User: How does this antibody Fv sit on its target, a methyltransferase family protein from Actinomycetes?

Target: MTDARLGGIVAWWSIVHTPPQVLPTIVAEFHRTLAPGGHLLLGFHAGDELVRRDRAYGHPVTVESYRHPPERVAGLLERVGFTVTARLVTQEPDAPQGACLLARRPAAG

Starting design: VH: EVKLLESGPGLVAPSESLSITCTISGFSLTSRSVSWIRQPPGKGLEWLGVIGSFGGTDFNSLFKSRLSITRDNSKSQVFLEMDSLQTDDTAMYYCAKGKPYIPIGYWGQGTSVTVSS VL: EIVMTQSPKFMSTSIGDRVNITCKATQNVFNLVTWYQQKPGQSPQALIFLASNRLTGVPARFTGSGSGTDFTLTINNVKSEDLADYFCLQHLNLPLTFGSGTKLEIK

Predicted structure:
């Protein structure tokens, strides 16, 4: 993906399989590929843990999910050059807490 | 104008705790992160930890068991607490504010802490 | 932890000279490097952000270059007021890590 070509990125629960040590590289790539003034919407499970399940949708599979602390993700977004403009934290019954961050790559300058 | 000013005890006995207050002006603690950094005499810089705009904290793992960072947004103050000080904790201690693209952008003047019997 | 290996540790130079200070990261940090100047008795001040961009008020004789793992701060036409310690910082990963520093002395 070429540098600075995208007006927006939606990363909806895409980092739930991303280990914390890999997440900085992923977020840096979001910033590199997003045009100045572009927006990132990032959704994920809140927490600070790895969750392993041996069933998903009634099937015997192994699924690993990483929960990320929303403040740590927001700090990472800021360190790579985003401005975090909104945070939503949600709780649905019998589900892990969800988090959504809206961030903007500042206009060049 | 962005300003940060550290205020600490100066001298601390070994095994005691350190408390440093960073008083800020010219920005809101809810809009930017504040980091803590120290510099032992004649040595390089060590990042200690950060409190983010939403109030969450992260610490350098070398210090995590001994550190606490808190804030009082209404007083525009950030607090560093460190337990079980030893002589090698002697350093200049800084607080610093992030800015776009520069997580440690504006530095306070620092406060000197000496750990000595 | 990402280690920033900075060199040289000491440099003695003359007014008007060109000085290069390098930092090498143990892994790709993209361009997420800031260079700092610390004059004697002062706190550090940022000079260069995102590896190559000067902050407002920083003289043009300071330039930054590099990406990935190799970064250079260049001081052209060194002046007496450039007597300082210089540090790089990577800010991709926590803990944030500084280079060990370069003491620049003017002959």
């Amino acid at each position: 993906m070429t540098d600075a070509r995208l007006g927006g990125i939606v990363a909806w629960w895409s980092i739930v399989h991303t280990p914390p040590q890999v997440l900085p590289t992923i977020v840096a790539e979001f910033h590199r590929t997003l045009a100045p003034g572009g927006h990132l919407l990032l959704g994920f499970h809140a927490g600070d843990e790895l969750v392993r399940r041996d069933r998903a949708y009634g099937h015997p599979v192994t699924v690993e999910s990483y929960r990320h602390p929303p403040e740590r993700v927001a700090g990472l977004l800021e360190r790579v050059g985003f401005t975090v403009t909104a945070r939503l934290v949600t709780q649905e019954p019998d589900a892990p807490q969800g988090a959504c961050l809206l961030a903007r790559r500042p206009a060049a300058g | 104008e962005v300003k940060l000013l550290e205020s600490g005890p100066g001298l601390v006995a070994p095994s005691e705790s350190l408390s440093i207050t960073c008083t800020i002006s010219g920005f809101s603690l809810t809009s930017r992160s504040v980091s803590w950094i120290r510099q032992p005499p004649g040595k390089g810089l060590e990042w200690l930890g950060v409190i983010g705009s939403f109030g969450g904290t992260d610490f350098n793992s070398l210090f995590k068991s001994r550190l606490s960072i808190t804030r009082d947004n209404s007083k525009s103050q950030v607090f560093l607490e460190m337990d079980s000080l030893q002589t090698d904790d002697t350093a200049m201690y800084y607080c610093a504010k992030g800015k776009p693209y520069i997580p440690i952008g504006y530095w306070g003047q620092g406060t000197s802490v000496t750990v000595s019997s | 932890e990402i280690v920033m290996t900075q060199s040289p540790k000491f440099m003695s130079t003359s007014i008007g000279d060109r000085v290069n200070i390098t930092c090498k990261a143990t892994q790709n940090v993209f361009n997420l490097v800031t260079w700092y100047q610390q004059k004697p008795g002062q706190s550090p001040q940022a000079l260069i952000f995102l590896a190559s961009n000067r902050l407002t008020g920083v003289p043009a004789r300071f330039t930054g270059s590099g990406s990935g793992t190799d970064f250079t701060l260049t001081i052209n036409n060194v002046k007496s007021e450039d007597l300082a310690d210089y540090f790089c910082l990577q800010h991709l990963n926590l803990p944030l890590t500084f280079g060990s520093g370069t003491k620049l002395e003017i002959k």

Advisor: All structures and binding effects here are computed by a model, not measured. Numbering is sequential along each chain; binder residues are marked heavy or light, and all others are the target's.

The backbone of heavy residues 53 to 56, in CDR-H2, hydrogen-bonds to Glu71, and heavy Asp58 forms a salt bridge with Arg72. In CDR-H3, heavy Tyr101 rests on Gly81 and Pro106. CDR-L1 covers Thr25, Ala28, Glu29 and Val80, while CDR-L3 lies against Pro24 and gathers around Arg79. This design is our first baseline.

User: Which way does affinity shift with heavy aspartate 58 to asparagine, light leucine 92 to threonine, light leucine 94 to phenylalanine and light leucine 96 to tyrosine?

Advisor: Heavy Asp58 pairs with Arg72, light Leu92 touches Pro24, and all three leucines contact Arg79. Predicted affinity drops sharply. The mutant has no reliable pose, so no particular contact or edit can be blamed.

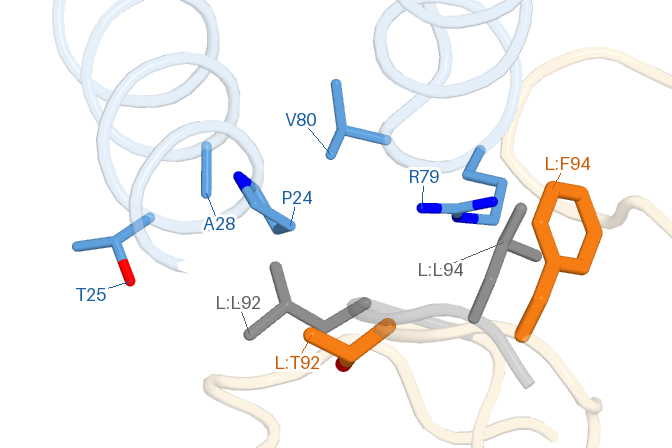
Light leucine 92 to threonine and leucine 94 to phenylalanine near Pro24 and Arg79, with old side chains gray, new ones orange and target residues blue. These views use one predicted model apiece and draw its polar contacts as dashes; the text counts only contacts that most of the models share.

User: Is the complex more or less stable with heavy aspartate 58 to glutamate, light phenylalanine 30 to tyrosine, light leucine 32 to isoleucine and light leucine 92 to glutamate?

Advisor: The originals supply the Arg72 salt bridge and cover Pro24, Thr25, Ala28, Glu29 and Val80. The complex is predicted to be much less stable. The model cannot place this mutant with confidence, leaving the cause open.

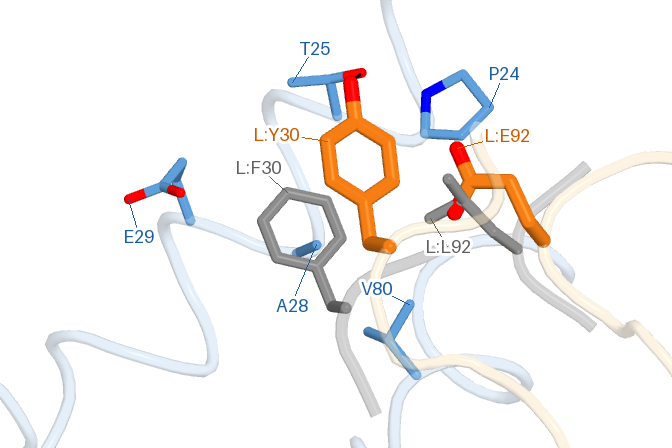
Light leucine 92 to glutamate and phenylalanine 30 to tyrosine, near Pro24, Ala28 and Glu29.

User: Heavy glycine 52 to tryptophan with light leucine 32 to tyrosine: good or bad idea for binding?

Advisor: Heavy Gly52 only grazes Glu71, and light Leu32 rests on Val80. Good idea: predicted affinity rises, and both edits enter the baseline. Heavy Trp52 lies across Gly75, Glu78 and Arg79, and light Tyr32 reaches Ala28 as well as Val80. Heavy Ser53 gains hydrogen bonds to Glu78, though the Arg72 salt bridge is lost. The rings probably fill unused space, but their contributions cannot be separated.

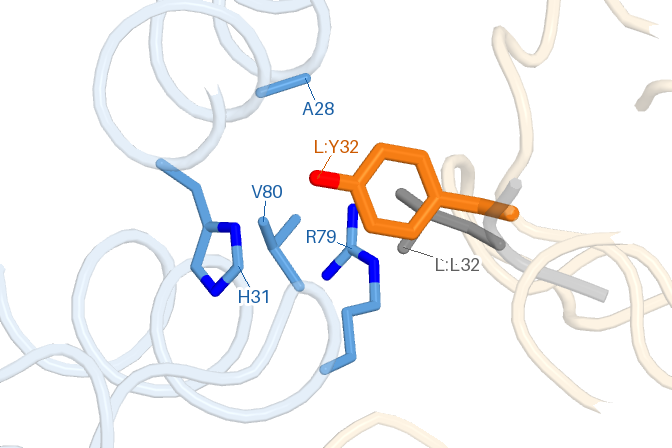
Light leucine 32 to tyrosine, near Ala28, His31 and Val80.

User: In which direction does light leucine 94 to phenylalanine move affinity?

Advisor: The leucine leans on Arg79. Predicted affinity moves downward. The ring keeps that contact and adds Leu76, but contacts shift elsewhere: heavy Pro103 leaves Arg79, and light Phe30 trades Ala28 for Arg32. The extra bulk may nudge neighbouring loops out of place.

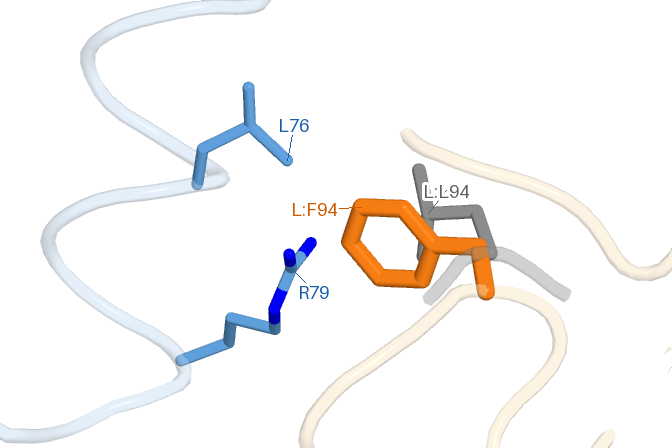
Light leucine 94 to phenylalanine, beside Leu76 and Arg79.

User: Does stability rise or fall with heavy serine 53 to asparagine, heavy phenylalanine 54 to isoleucine, light leucine 92 to tryptophan and light asparagine 93 to leucine?

Advisor: Heavy Ser53 bonds to Glu78, heavy Phe54 covers Glu71, Ala74, Gly75 and Arg87, and both light residues touch Pro24. Modelled stability falls steeply, with no dependable pose to explain why.

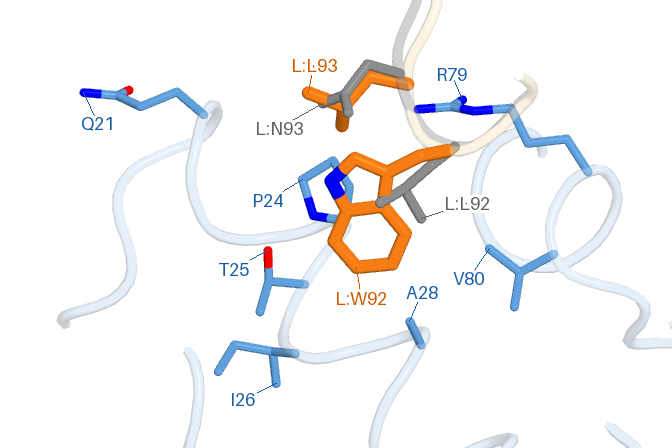
Light leucine 92 to tryptophan and asparagine 93 to leucine, overlaid on the baseline pose near Pro24 and Arg79.

User: Is light leucine 92 to valine a good or bad idea?

Advisor: The leucine touches Pro24, and its backbone hydrogen-bonds to Arg79. Bad idea: predicted binding is far weaker. Valine keeps the backbone bond, but both it and light Asn93 lose Pro24. Being shorter and branched close to the backbone, it probably cannot reach that nonpolar ring.

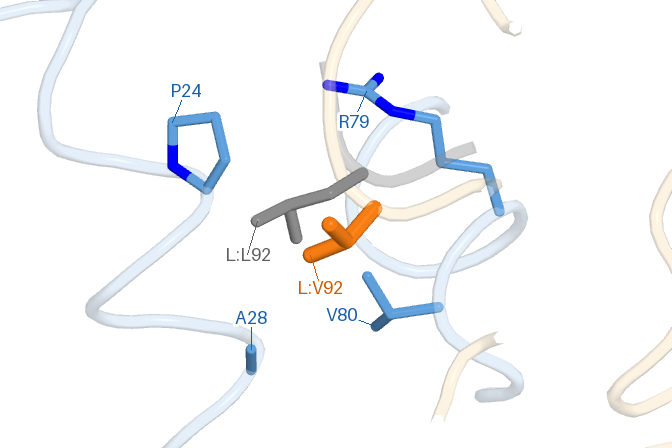
Light leucine 92 to valine, near Pro24, Ala28 and Arg79.

User: Predict the affinity shift for heavy tryptophan 52 to asparagine, heavy proline 103 to tyrosine, light tyrosine 32 to isoleucine and light leucine 92 to glutamate.

Advisor: Heavy Trp52 spans Gly75, Glu78 and Arg79, heavy Pro103 meets Arg79, light Tyr32 covers Ala28 and Val80, and light Leu92 touches Pro24. The predicted shift is strongly downward. No convincing pose emerges, so lost aromatic packing is only one possible cause.

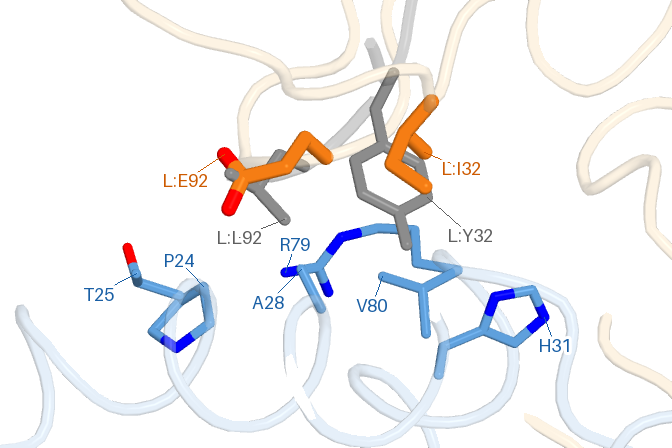
Light leucine 92 to glutamate and tyrosine 32 to isoleucine, near Pro24, Ala28 and Val80.

User: With only light leucine 92 to glutamate, is the complex more or less stable?

Advisor: The leucine contacts Pro24 and, through its backbone, Arg79. The computed complex is far less stable, so this edit alone suffices for a large loss. The pose is uncertain, but burying a charge against a largely nonpolar patch is plausibly costly.

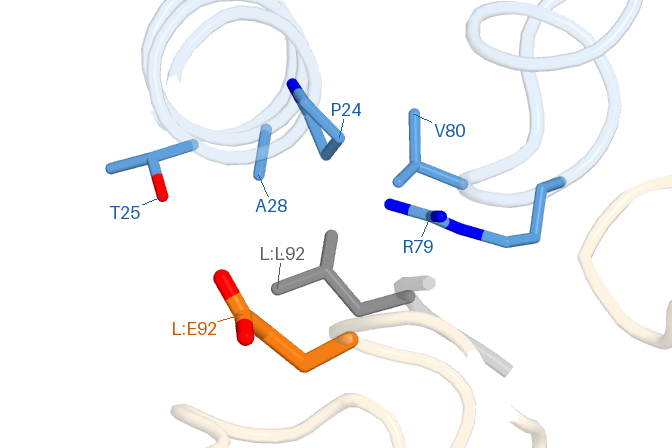
Light leucine 92 to glutamate, near Pro24, Ala28 and Val80.

User: All in the light chain, tyrosine 32 to asparagine, leucine 92 to isoleucine, asparagine 93 to isoleucine and leucine 96 to isoleucine: good or bad idea?

Advisor: Light Tyr32 covers Ala28 and Val80, the next two share Pro24, and light Leu96 now just brushes Arg79. Bad idea: expected binding drops heavily. Without a trustworthy pose, the loss cannot be traced to any contact.

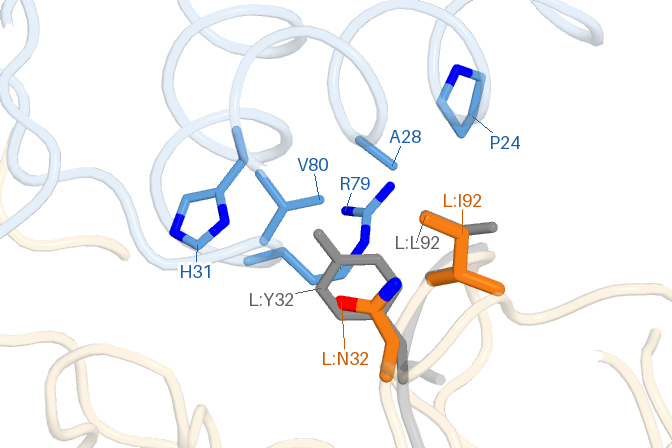
Light leucine 92 to isoleucine and tyrosine 32 to asparagine, near Pro24, Ala28 and Val80.

User: Which way does heavy phenylalanine 54 to tyrosine push affinity?

Advisor: The phenylalanine sits against Glu71, Ala74, Gly75 and Arg87. Predicted affinity goes down. Tyrosine keeps Ala74, touches Val84 and hydrogen-bonds to its backbone, but gives up the other three. Accommodating the hydroxyl seems to cost more packing than the bond repays.

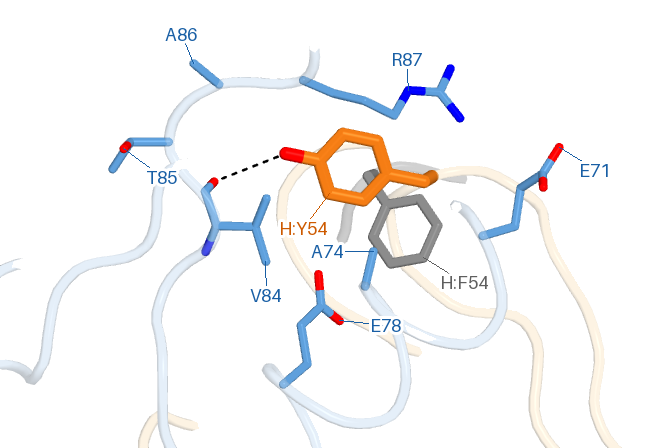
Heavy phenylalanine 54 to tyrosine, among Glu71, Ala74, Val84 and Arg87.

User: Does light asparagine 93 to phenylalanine make the complex more or less stable?

Advisor: The asparagine lies against Pro24. The prediction is more stable, and the edit joins the baseline. Light Phe93 also meets Pro24, while light Leu92 gains Ala28. An aromatic face probably suits the proline ring better than a polar amide does.

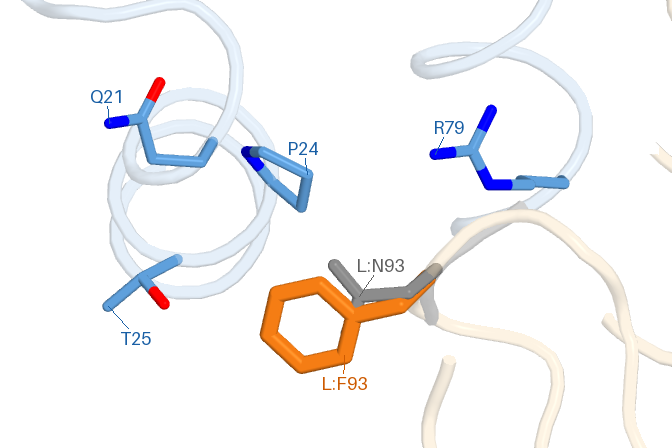
Light asparagine 93 to phenylalanine, near Gln21, Pro24 and Thr25.

User: In the heavy chain, phenylalanine 54 to lysine, lysine 99 to glutamate, proline 103 to glycine and isoleucine 104 to leucine: good or bad idea?

Advisor: Heavy Phe54 covers Glu71, Ala74, Gly75 and Arg87, and heavy Pro103 meets Arg79; the other two make no lasting contact. Good idea: predicted affinity rises, and the baseline takes all four.

Heavy Lys54 lies against Glu71 and Arg87, and its backbone and that of heavy Gly55 bond to Glu71. The other new residues have no consistent target contact. Heavy Trp52 moves from Glu78 and Arg79 to Glu71 and Arg72, and heavy Ser53 loses its backbone bond to Glu78. Lysine may suit the acidic Glu71, or CDR-H3 may settle differently, but no single edit can take the credit.

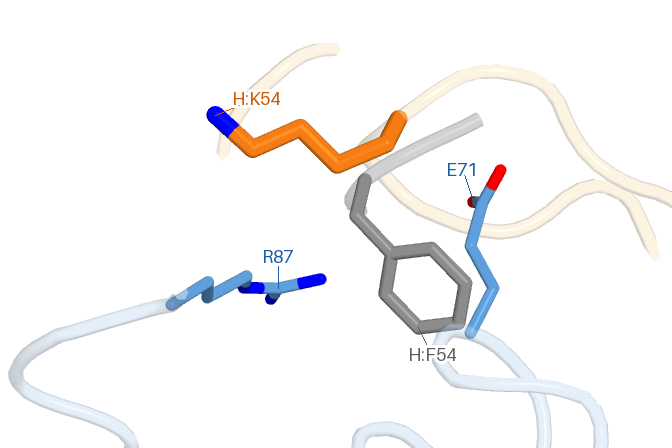
Heavy phenylalanine 54 to lysine beside Glu71 and Arg87, with the old binder overlaid on the new pose.

User: Where does affinity go with light leucine 92 to arginine?

Advisor: The leucine now touches both Pro24 and Ala28, besides bonding to Arg79. Predicted affinity goes far down. The mutant finds no clear pose; a long, charged side chain presumably fits this nonpolar spot poorly.

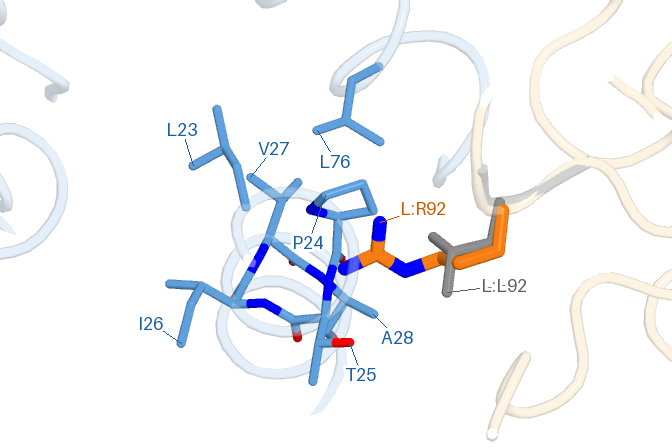
Light leucine 92 to arginine, overlaid on the baseline pose near Pro24, Ala28 and Leu76.

User: More or less stable with light phenylalanine 30 to asparagine?

Advisor: The ring spans Thr25, Ala28 and Glu29. The modelled complex is less stable. Asparagine only skims Ala28, and heavy Lys54 loses Arg87. The small amide probably cannot cover this helix face as the ring does.

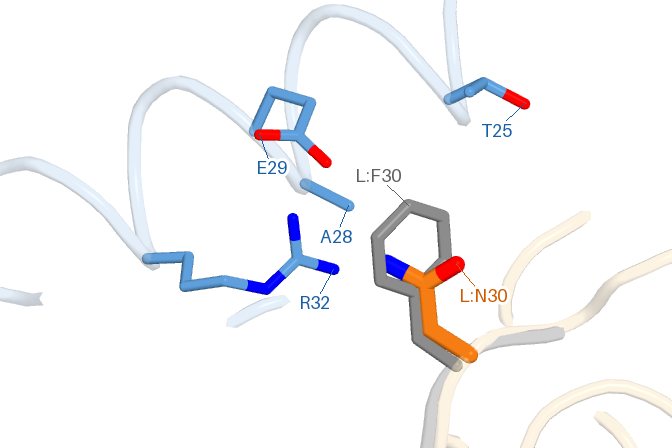
Light phenylalanine 30 to asparagine, near Thr25, Ala28 and Glu29.

User: Good or bad idea: heavy aspartate 58 to glutamate, heavy proline 100 to leucine, light leucine 92 to methionine and light phenylalanine 93 to tyrosine?

Advisor: In this baseline heavy Asp58 again pairs with Arg72, heavy Pro100 grazes Glu78, Arg79 and Gly81, and both light residues hold Pro24. Bad idea: predicted binding weakens greatly. The pose is too uncertain to show why.

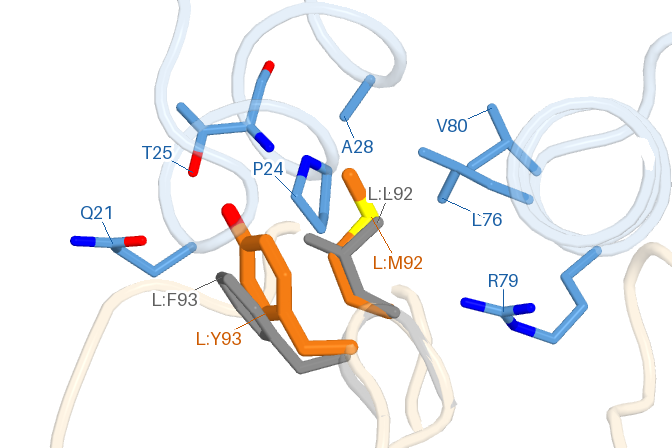
Light leucine 92 to methionine and phenylalanine 93 to tyrosine, overlaid on the baseline pose near Pro24 and Ala28.

User: Which way does heavy aspartate 58 to glutamate shift affinity by itself?

Advisor: The aspartate lies against Arg72 in a salt bridge. Neither way: predicted affinity is about the same, and the baseline keeps aspartate. Glutamate preserves both packing and charge pairing, so the extra length seems tolerated. That points to the other edits, or their combination, in the previous mutant's loss.

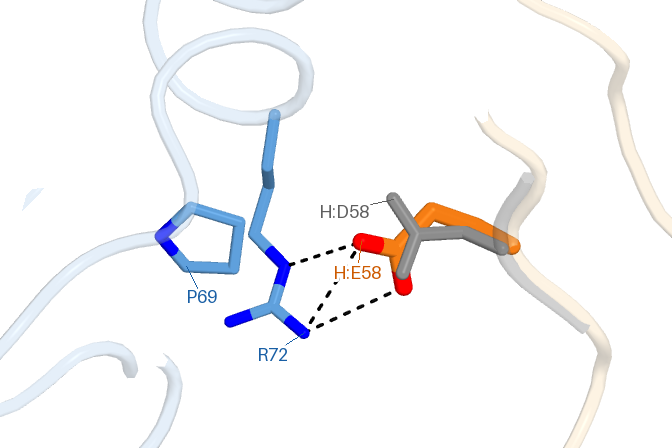
Heavy aspartate 58 to glutamate, near Pro69 and Arg72.

User: If light leucine 92 to phenylalanine goes in, is the complex more or less stable?

Advisor: The leucine fits against Pro24 and Ala28, with its backbone bonded to Arg79. The prediction is much less stable. Phenylalanine retains all of that and adds Thr25, so local contacts do not explain the loss. However, heavy Trp52 slides back to Glu78 and Arg79, and heavy Lys54 loses its bond to Glu71. The larger ring may alter how the whole Fv sits.

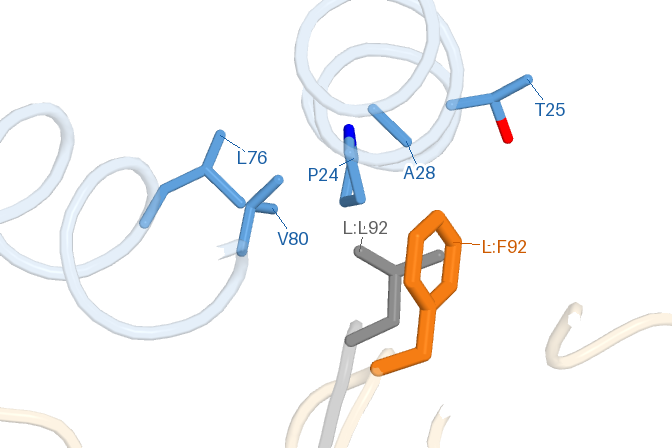
Light leucine 92 to phenylalanine, near Pro24, Thr25 and Ala28.

User: Light phenylalanine 93 to leucine with light leucine 96 to tyrosine: good or bad idea?

Advisor: Light Phe93 rests on Pro24, while light Leu96 hardly reaches Arg79. Bad idea: computed binding falls a long way. No settled pose is available to distinguish poorer cover of Pro24 from crowding near Arg79.

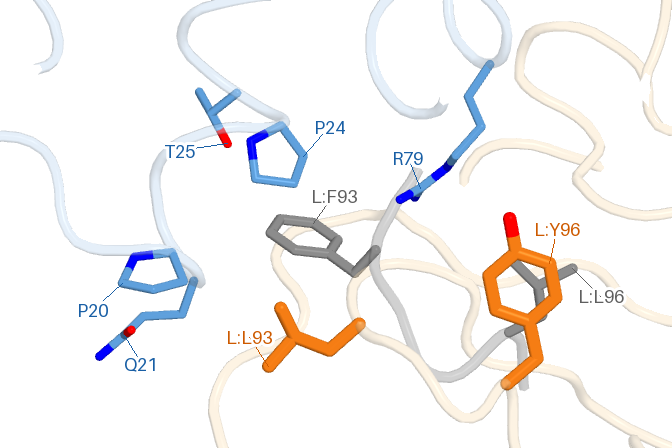
Light phenylalanine 93 to leucine and leucine 96 to tyrosine, near Pro24 and Arg79.

User: Which design comes out best overall?

Advisor: The current baseline, carrying heavy Trp52, Lys54, Glu99, Gly103 and Leu104 with light Tyr32 and Phe93. It is predicted to bind far better than the start, with a confidently modelled interface.

Final design: VH: EVKLLESGPGLVAPSESLSITCTISGFSLTSRSVSWIRQPPGKGLEWLGVIWSKGGTDFNSLFKSRLSITRDNSKSQVFLEMDSLQTDDTAMYYCAKGEPYIGLGYWGQGTSVTVSS VL: EIVMTQSPKFMSTSIGDRVNITCKATQNVFNYVTWYQQKPGQSPQALIFLASNRLTGVPARFTGSGSGTDFTLTINNVKSEDLADYFCLQHLFLPLTFGSGTKLEIK

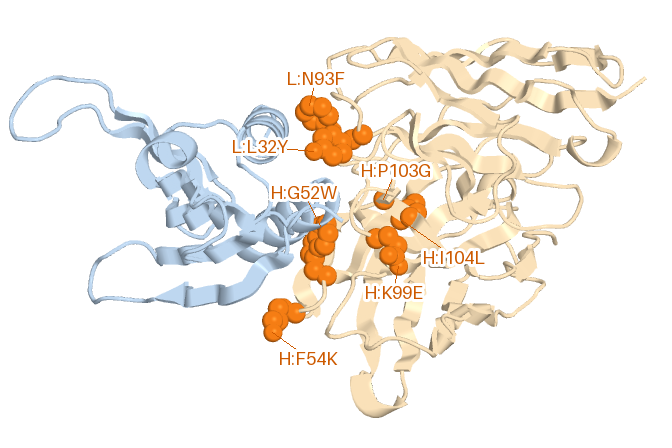
The whole final complex, with the target pale blue, the binder pale orange and side chains that differ from the start as orange spheres.

User: What does this target want from a binder?

Advisor: The predictions favor well-fitted nonpolar cover from Pro24 to Glu29, with phenylalanines at light 30 and 93 and, above all, leucine at light 92. Valine, phenylalanine, glutamate and arginine each bring a large predicted loss there, suggesting that both size and hydrophobicity matter. Arg79 is held by the backbones of light His91, light Leu92 and heavy Tyr101, and by the side chain at light 94, where leucine is preferred to phenylalanine.

Around Glu71 and Arg72, they favor CDR-H2 backbone hydrogen bonds and accept either acidic residue at heavy 58. Heavy Trp52 on that helix and light Tyr32 on Val80 are supported as a pair, and heavy Lys54 only alongside its three CDR-H3 edits. They argue against replacing light Leu92, putting a small polar residue at light 30, or adding bulk that wins a local contact while disturbing others.